Mutating a minibinder against a plasmid stabilization system protein

The target was a plasmid stabilization system protein from Cyanobacteriota.

Target sequence: MTYRVDLSSVAKAEADAAFLSFSQYTTPEQAQRWYQGLIKAISTLGKMPRRCPIARENAFFSQEIRQLLYGKGQHTYRILFTVLDEQHIPTVRILHIRNAAQQTLGESEDKPQP

Starting binder: MDDFEMTAEDLALVIKDLKEEGIDVTIEKLKNGKQRVTFYIKSSGKSTSMIMTKKQFKKFLYKNYPDIEELIEFLLSQ

Backbone model:
């Protein structure tokens, strides 16, 4: 079965932020290749998306949340998505793109405190 | 054993999806927690087998398959 892959506006903004963050550590050309690789990784979710494991964020969502890893080292990101089989067109919706290294040290510290 | 572990139910669904794409998967349990995984490719009538642990098989499936035709070519080259 082939799924339509739908990138939410939140996830698109997070991808843009990840690109800008990575750009500070490398050349514009390498940052662009990295971004294209991210988009390609997302597109692979059109086939067999349940090959990807359940994300720990699943405890905070009413829907089943899965993750796909992209990148390496401290620039490894978790692509968080849900599989929507009950829609008229089977869909994978990308919900979030989060830095994997930050989650290990306390994901709440990655955001400004109020 | 962390966030990478595919459940048995998820594995069954992935195998079902492969069958719908023309790739039949048969698993034969071997000693030492290993298994012989046989891929029968309906379009060619050919089979390819690999011996791997259950964890290795899940990792194989986790590797992105951007194209079923590329997967078939990989399997036939083994």
């Amino acid at each position: 079965m082939t799924y339509r892959v739908d990138l939410s506006s939140v996830a698109k903004a997070e991808a843009d932020a990840a690109f800008l963050s990575f750009s500070q550590y490398t050349t514009p050309e390498q940052a662009q290749r990295w971004y294209q690789g991210l988009i390609k990784a997302i597109s692979t979710l059109g086939k067999m998306p349940r090959r990807c494991p359940i994300a720990r964020e699943n405890a905070f969502f009413s829907q089943e949340i899965r993750q796909l890893l992209y990148g390496k080292g401290q620039h490894t990101y978790r692509i968080l998505f849900t599989v929507l089989d009950e829609q008229h067109i089977p869909t994978v919706r990308i919900l979030h793109i989060r830095n994997a290294a930050q989650q290990t040290l306390g994901e709440s510290e990655d955001k400004p405190q109020p | 054993m962390d966030d990478f572990e595919m459940t048995a139910e998820d594995l069954a669904l992935v195998i079902k999806d492969l069958k719908e794409e023309g790739i039949d998967v048969t698993i034969e349990k071997l000693k030492n927690g290993k298994q012989r995984v046989t891929f029968y490719i309906k379009s060619s009538g050919k089979s390819t087998s690999m011996i791997m642990t259950k964890k290795q098989f899940k990792k194989f499936l986790y590797k992105n398959y951007p194209d079923i035709e590329e997967l078939i070519e990989f399997l036939l080259s083994q």

All structures, and all judgments of whether a mutation helped or hurt binding, were computed rather than measured.

The first candidate changed binder aspartate 3 to arginine, leucine 18 to lysine and asparagine 64 to glutamate. Against its parent, the starting design, it was at a predicted disadvantage. Neither could be placed reliably on the target, so no contacts explained the difference.

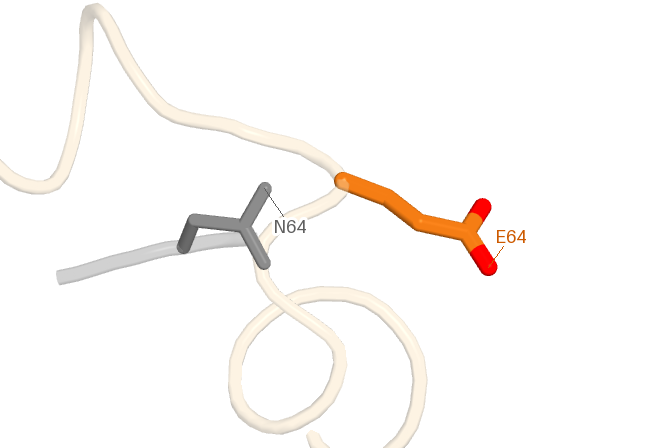
Asparagine 64 to glutamate, with no target residue near enough to draw; close-ups show old side chains in gray, new ones in orange and target residues in blue. Only one of the repeated predictions is pictured each time, with dashes for its possible hydrogen bonds; the text follows the consensus of the predictions, so the two can differ.

Changing aspartate 3 to tryptophan, aspartate 17 to isoleucine and leucine 18 to isoleucine was expected to weaken binding. The binder's first helix became less acidic and more hydrophobic, but its placement remained uncertain.

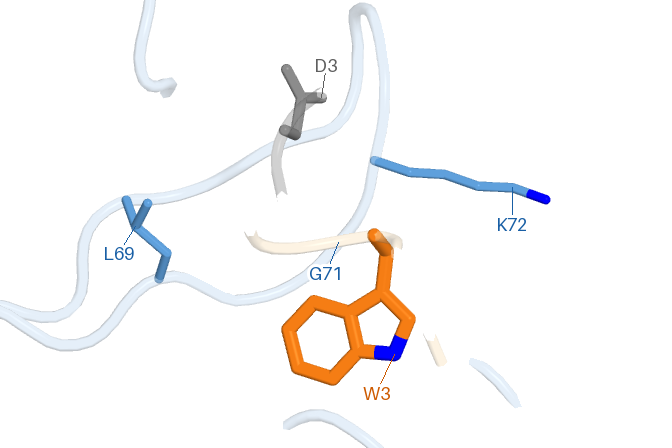
Aspartate 3 to tryptophan, with target Leu69, Gly71 and Lys72.

Applied to the same parent, aspartate 10 to glutamate, aspartate 17 to alanine and leucine 61 to histidine disfavored modelled binding. Again there was no dependable interface to interpret.

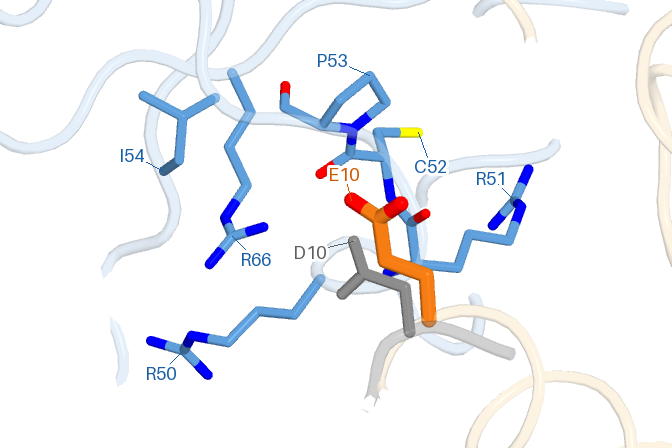
Aspartate 10 to glutamate, with target Arg50, Ile54 and Arg66.

For methionine 6 to lysine, the predicted outcome was a gain of affinity. The binder now took a defined position, with Lys6 in its first helix resting against target Ile54 and forming a salt bridge with target Glu64. Lysine's hydrocarbon stem and charged tip probably suited this pair well enough to offset repulsion from nearby target Arg66. This candidate became the parent.

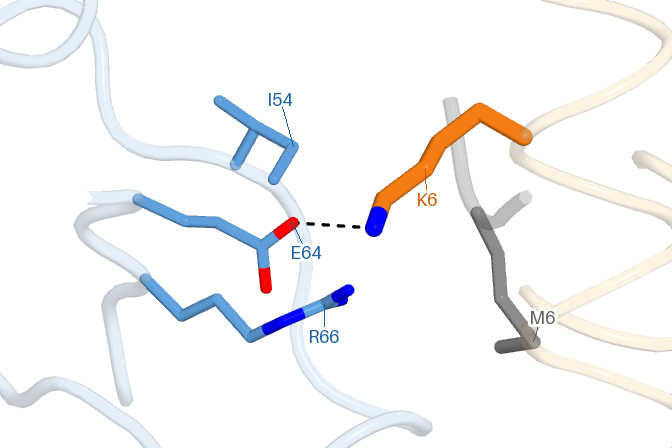
Methionine 6 to lysine, with target Ile54, Glu64 and Arg66.

Glutamate 21 to valine, compared with the new parent, fell far behind in predicted binding. Glu21, further along the first helix, had lain against target Lys47 and paired with its charge. Valine could not make that salt bridge, which may be why the binder lost its defined position.

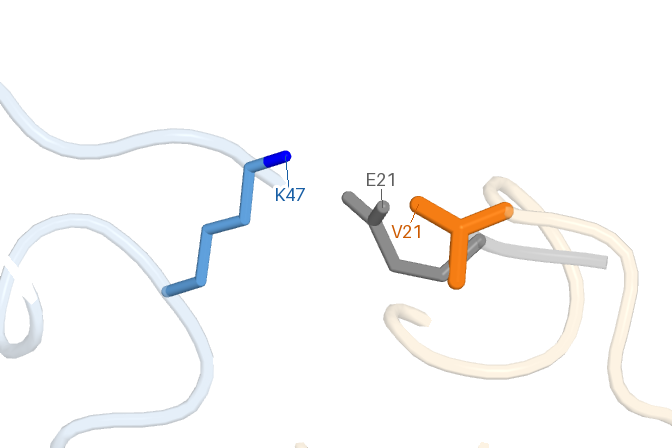
Glutamate 21 to valine, with target Lys47.

Aspartate 10 to glutamate was expected to weaken binding greatly. Binder Asp10 had formed a salt bridge with target Arg66, whereas the variant could not be docked with confidence. Since the charge was unchanged, the extra methylene group presumably put the carboxylate in an unsuitable place.

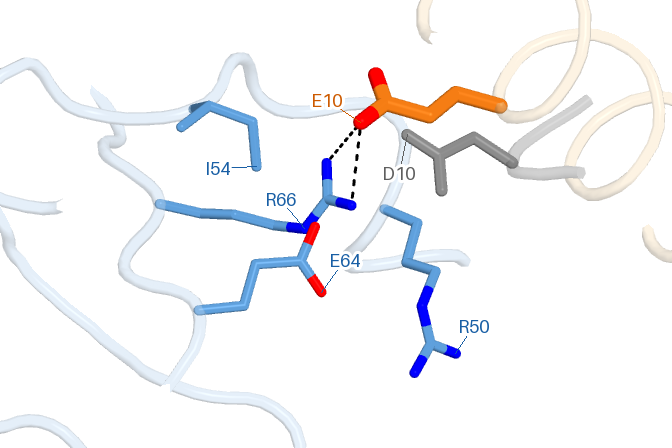
Aspartate 10 to glutamate, with target Arg50, Ile54, Glu64 and Arg66.

Applied together, leucine 13 to isoleucine, aspartate 17 to glutamate and glutamate 21 to aspartate strongly favored computed binding. Binder Ile13 leaned on target Arg50 as leucine had. Binder Asp17 had touched target Met48 and hydrogen bonded to the backbone of target Met1; the longer Glu17 instead reached target Tyr3, packing against it and making a hydrogen bond. Binder Asp21 picked up the Met1 backbone bond and kept the salt bridge to target Lys47. The acids seemed better matched to their partners, though no mutation could be credited alone. All three were carried forward.

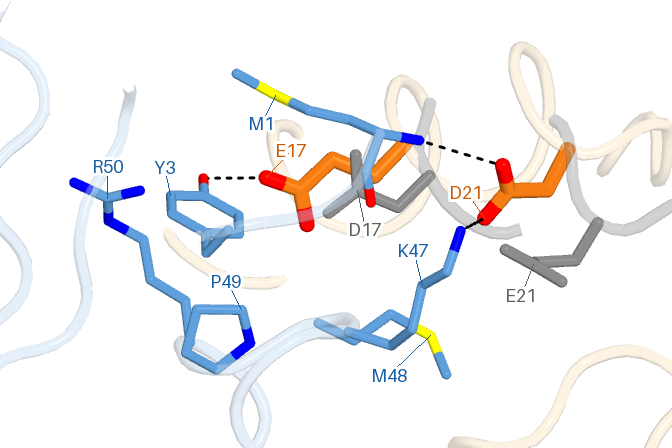
Aspartate 17 to glutamate and glutamate 21 to aspartate, with target Met1, Tyr3, Lys47 and Met48.

For aspartate 10 to threonine, tyrosine 62 to isoleucine and asparagine 64 to glycine, the prediction was a large loss of affinity. No reliable complex remained. Tyr62, in the binder's second helix, had nestled among target Arg51, Cys52, Pro53 and Leu68 and hydrogen bonded to the backbone of target Leu69. Isoleucine offered neither ring nor hydroxyl, and threonine had no charge for target Arg66, so either could have been costly. Binder Asn64 had made no lasting contact.

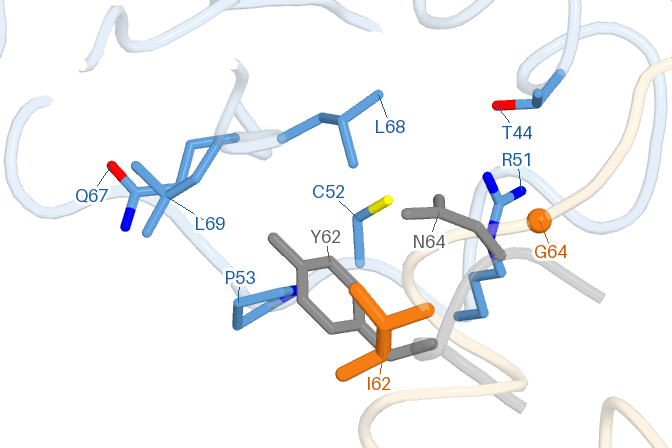
Tyrosine 62 to isoleucine and asparagine 64 to glycine, with target Arg51, Cys52, Pro53, Leu68 and Leu69.

Lysine 6 to arginine, aspartate 10 to glutamate and glutamate 20 to glutamine left the parent with a large predicted advantage. The binder's position became uncertain, and with it the parent's salt bridges and the hydrogen bond from binder Glu20 to the target's Met1 backbone. Glutamate at position 10 had already been damaging alone and may have sufficed here.

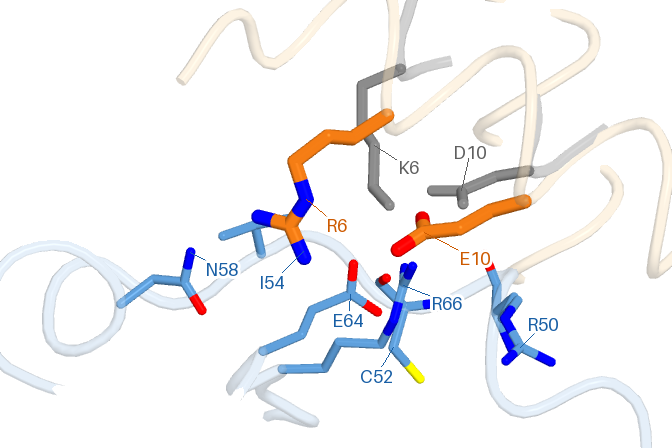
Lysine 6 to arginine and aspartate 10 to glutamate, with target Arg50, Ile54, Glu64 and Arg66.

Aspartate 10 to tyrosine, glutamate 17 to valine and glutamate 20 to tyrosine were expected to weaken binding sharply. These acids had engaged target Arg66, Tyr3 and Met1, respectively. Stripping so much negative charge from a helix facing a basic surface plausibly explained why no convincing complex formed.

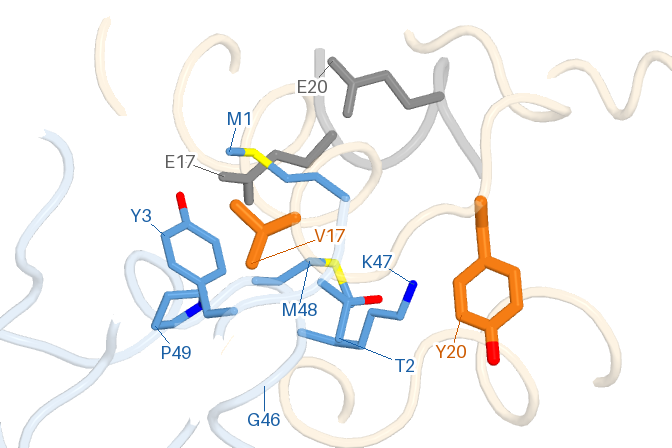
Glutamate 17 to valine and glutamate 20 to tyrosine, with target Met1, Tyr3 and Lys47.

Introduced into the parent, aspartate 21 to asparagine, tyrosine 62 to tryptophan and glutamate 70 to lysine strongly disfavored modelled binding. The interface was no longer well defined. Asparagine lacked the charge that had paired with target Lys47, and tryptophan was bulkier than tyrosine and may not have reproduced its bond to target Leu69. Glu70, in the binder's third helix, had had no steady partner on the target.

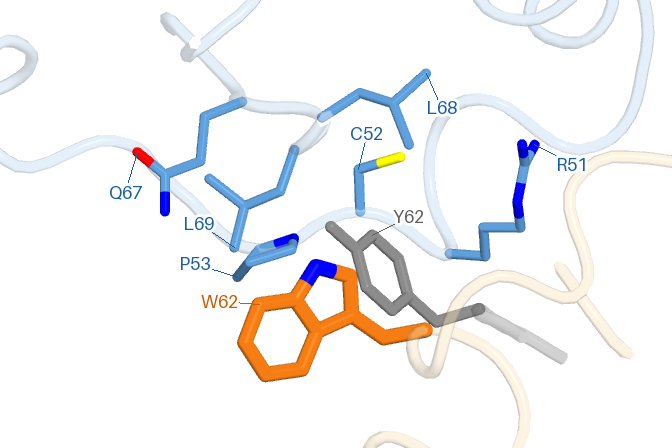
Tyrosine 62 to tryptophan, with target Cys52, Pro53, Leu68 and Leu69.

For aspartate 21 to glutamate, lysine 58 to tyrosine and proline 66 to glycine, the computed result was a loss of affinity. Binder Glu21 kept the bridge to target Lys47 but not the bond to target Met1. Binder Tyr58 gave up lysine's packing against target Arg51, and Gly66, in a binder loop, only grazed target Thr44 and Arg51, where proline had rested. Elsewhere, binder Lys6 let go of target Ile54 and Glu64, and binder Asp10 of target Arg50, suggesting a wider shift.

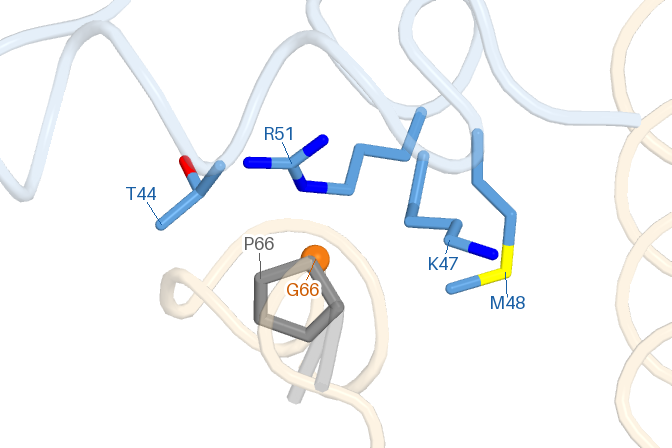
Proline 66 to glycine, with target Thr44, Lys47, Met48 and Arg51.

Lysine 58 to tyrosine, asparagine 64 to histidine and tyrosine 65 to alanine trailed the parent in predicted binding. Binder Ala65 sat more firmly against target Met48 than tyrosine had, and His64 stayed unengaged. However, binder Tyr58 merely brushed target Arg50 and Arg51, and binder Asp10 stopped packing against Arg50. Both candidates with Tyr58 had fared worse, but neither isolated it.

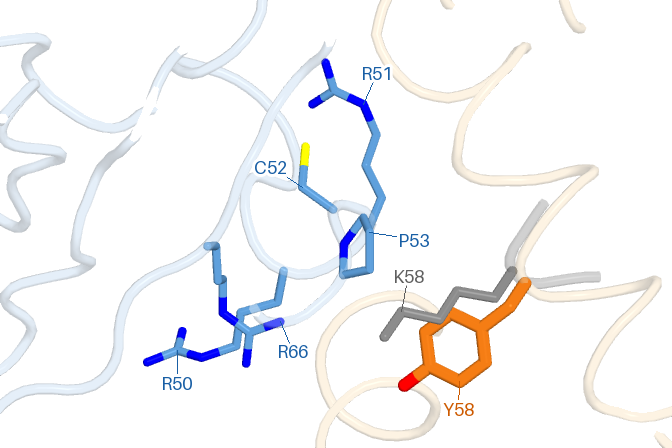
Lysine 58 to tyrosine, with target Arg50, Arg51 and Arg66.

Leucine 18 to tyrosine was expected to weaken binding severely. Leu18, in the binder's first helix, had made a hydrophobic contact with target Met48. The variant had no trustworthy placement, perhaps because the larger, hydroxyl-tipped ring did not fit there.

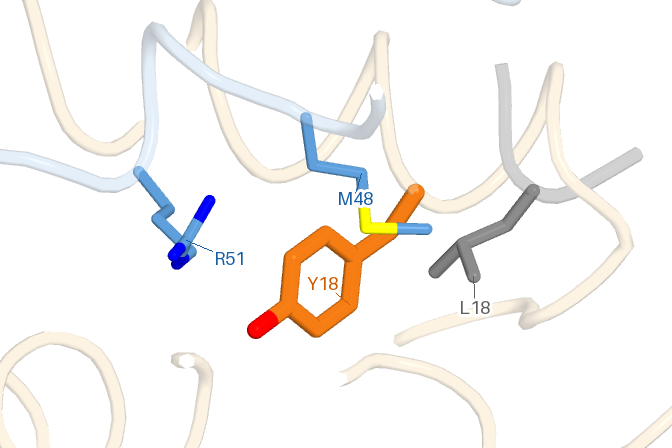
Leucine 18 to tyrosine, with target Met48 and Arg51.

Applied to the parent, lysine 6 to glycine, valine 14 to tyrosine and aspartate 21 to methionine heavily disfavored predicted binding. They removed the charges that had paired with target Glu64 and Lys47, and put a large ring where the binder's compact Val14 had fitted against target Met48 and Arg50. Any of these might explain why the complex became ill defined.

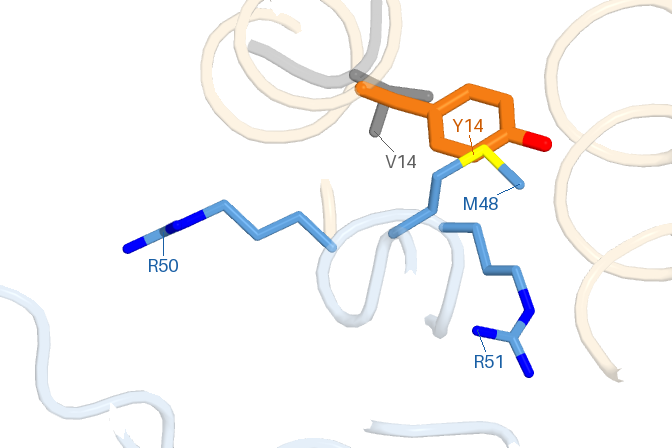
Valine 14 to tyrosine, with target Met48, Arg50 and Arg51.

For isoleucine 13 to threonine, serine 49 to threonine and asparagine 64 to glutamine, the prediction was lower affinity. Binder Thr13 still met target Arg50, though with a less hydrophobic side chain, and position 49, in the binder's third strand, remained without a steady contact. Binder Gln64 and Val14 gained packing against target Arg51. This apparently did not make up for what binder Asp10, Lys58 and Glu20 lost: packing with target Arg50 and Arg51, and the bond to target Met1.

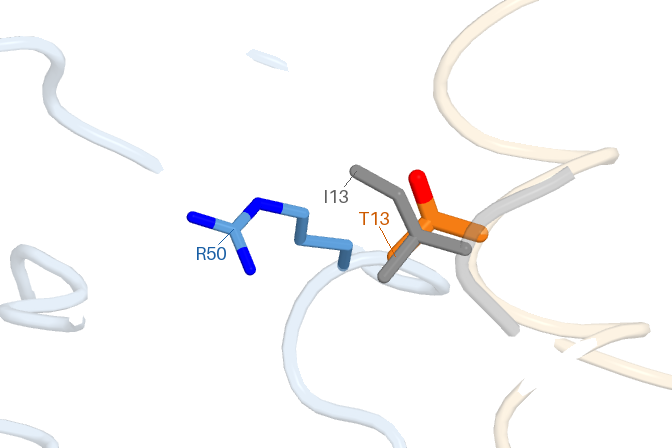
Isoleucine 13 to threonine, with target Arg50.

Lysine 63 to glutamate, tyrosine 65 to glycine and proline 66 to glycine had a predicted advantage over the parent. Binder Glu63, like the lysine before it, made no persistent contact, and the loop glycines only skimmed the target around Lys47 and Arg51. Ile68, in the binder's third helix, newly settled against target Lys47, while binder Asp10, Glu20 and Tyr62 lost contacts with target Arg50, Met1 and Arg51, respectively. The contacts did not clearly explain the gain; a more flexible loop or added negative charge may have helped. This candidate became the parent.

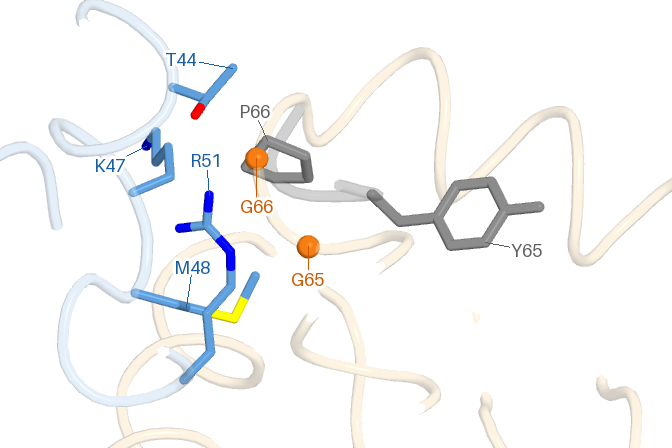
Proline 66 to glycine and tyrosine 65 to glycine, with target Thr44, Lys47, Met48 and Arg51.

Lysine 6 to tyrosine, glutamate 17 to leucine and leucine 18 to phenylalanine were expected to make binding much weaker. The binder could no longer be located reliably. Its new side chains could supply neither the salt bridge to target Glu64 nor the hydrogen bond to target Tyr3, and phenylalanine may have crowded target Met48.

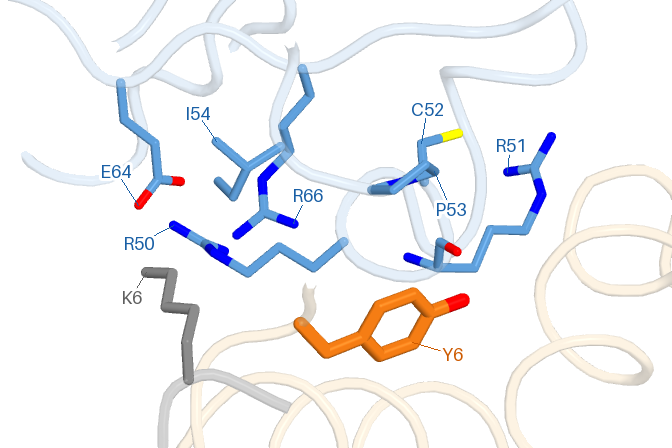
Lysine 6 to tyrosine, with target Ile54, Glu64 and Arg66.

For aspartate 21 to glutamate alone, the predicted outcome was essentially no change in affinity. Either acid lay against target Lys47 and formed the salt bridge. Position 21 lost its bond to the backbone of target Met1, but binder Glu20 gained one. Binder Glu17 also met target Met48, and binder Tyr62 added a backbone hydrogen bond to target Arg51. The exchanges seemed to balance, and the parent was kept.

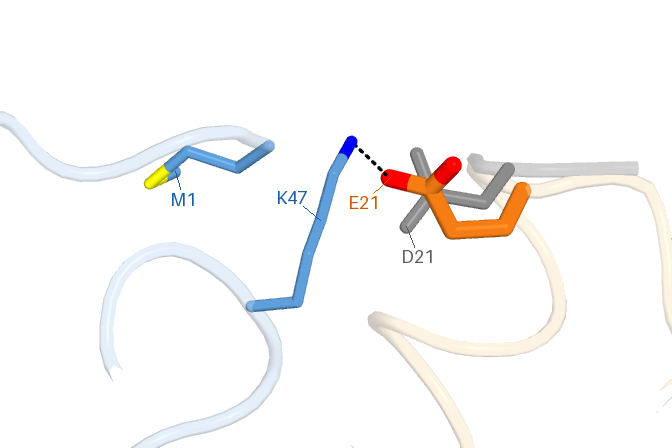
Aspartate 21 to glutamate, with target Met1 and Lys47.

The best design combined methionine 6 to lysine, leucine 13 to isoleucine, aspartate 17 to glutamate, glutamate 21 to aspartate, lysine 63 to glutamate, tyrosine 65 to glycine and proline 66 to glycine. It had a confidently modelled interface and was predicted to bind far better than the start.

Final binder: MDDFEKTAEDLAIVIKELKEDGIDVTIEKLKNGKQRVTFYIKSSGKSTSMIMTKKQFKKFLYENGGDIEELIEFLLSQ

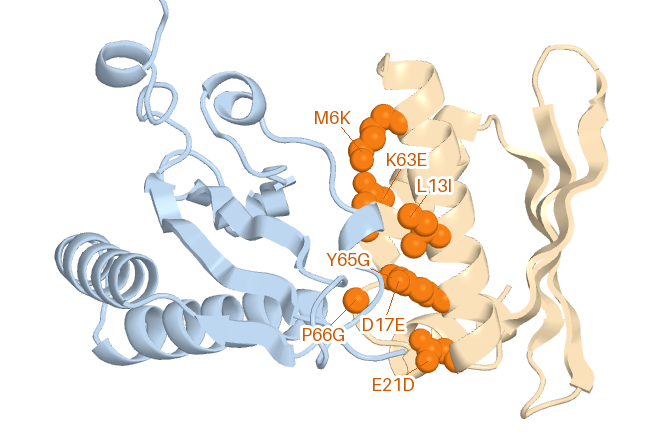
The whole final complex, with the target pale blue, the binder pale orange and side chains that differ from the start as orange spheres.

The predictions favored a largely acidic first helix laid along the target's basic surface. Its salt bridges came from lysine at binder position 6 for target Glu64, aspartate at 10 for target Arg66, and either acid at 21 for target Lys47, while glutamate at 17 reached target Tyr3. Between them, the binder's aliphatic Ile13, Val14 and Leu18 covered target Met48 and Arg50. From the other helices, binder Tyr62 supplied aromatic packing around target Pro53 and a hydrogen bond to the target's Leu69 backbone, and binder Ile68 lay against target Lys47. Glutamate at binder position 63 and glycines at 65 and 66 were favored as a group.

The clearest things to avoid, each modelled alone, were lengthening the binder's Asp10 to glutamate, replacing its acid at 21 with valine and enlarging its Leu18 to tyrosine. Replacing binder Lys6 or Tyr62, or placing a hydrophobic residue at 17 or tyrosine at 14 or 58, also accompanied weaker predicted binding, although those changes were only tried alongside others.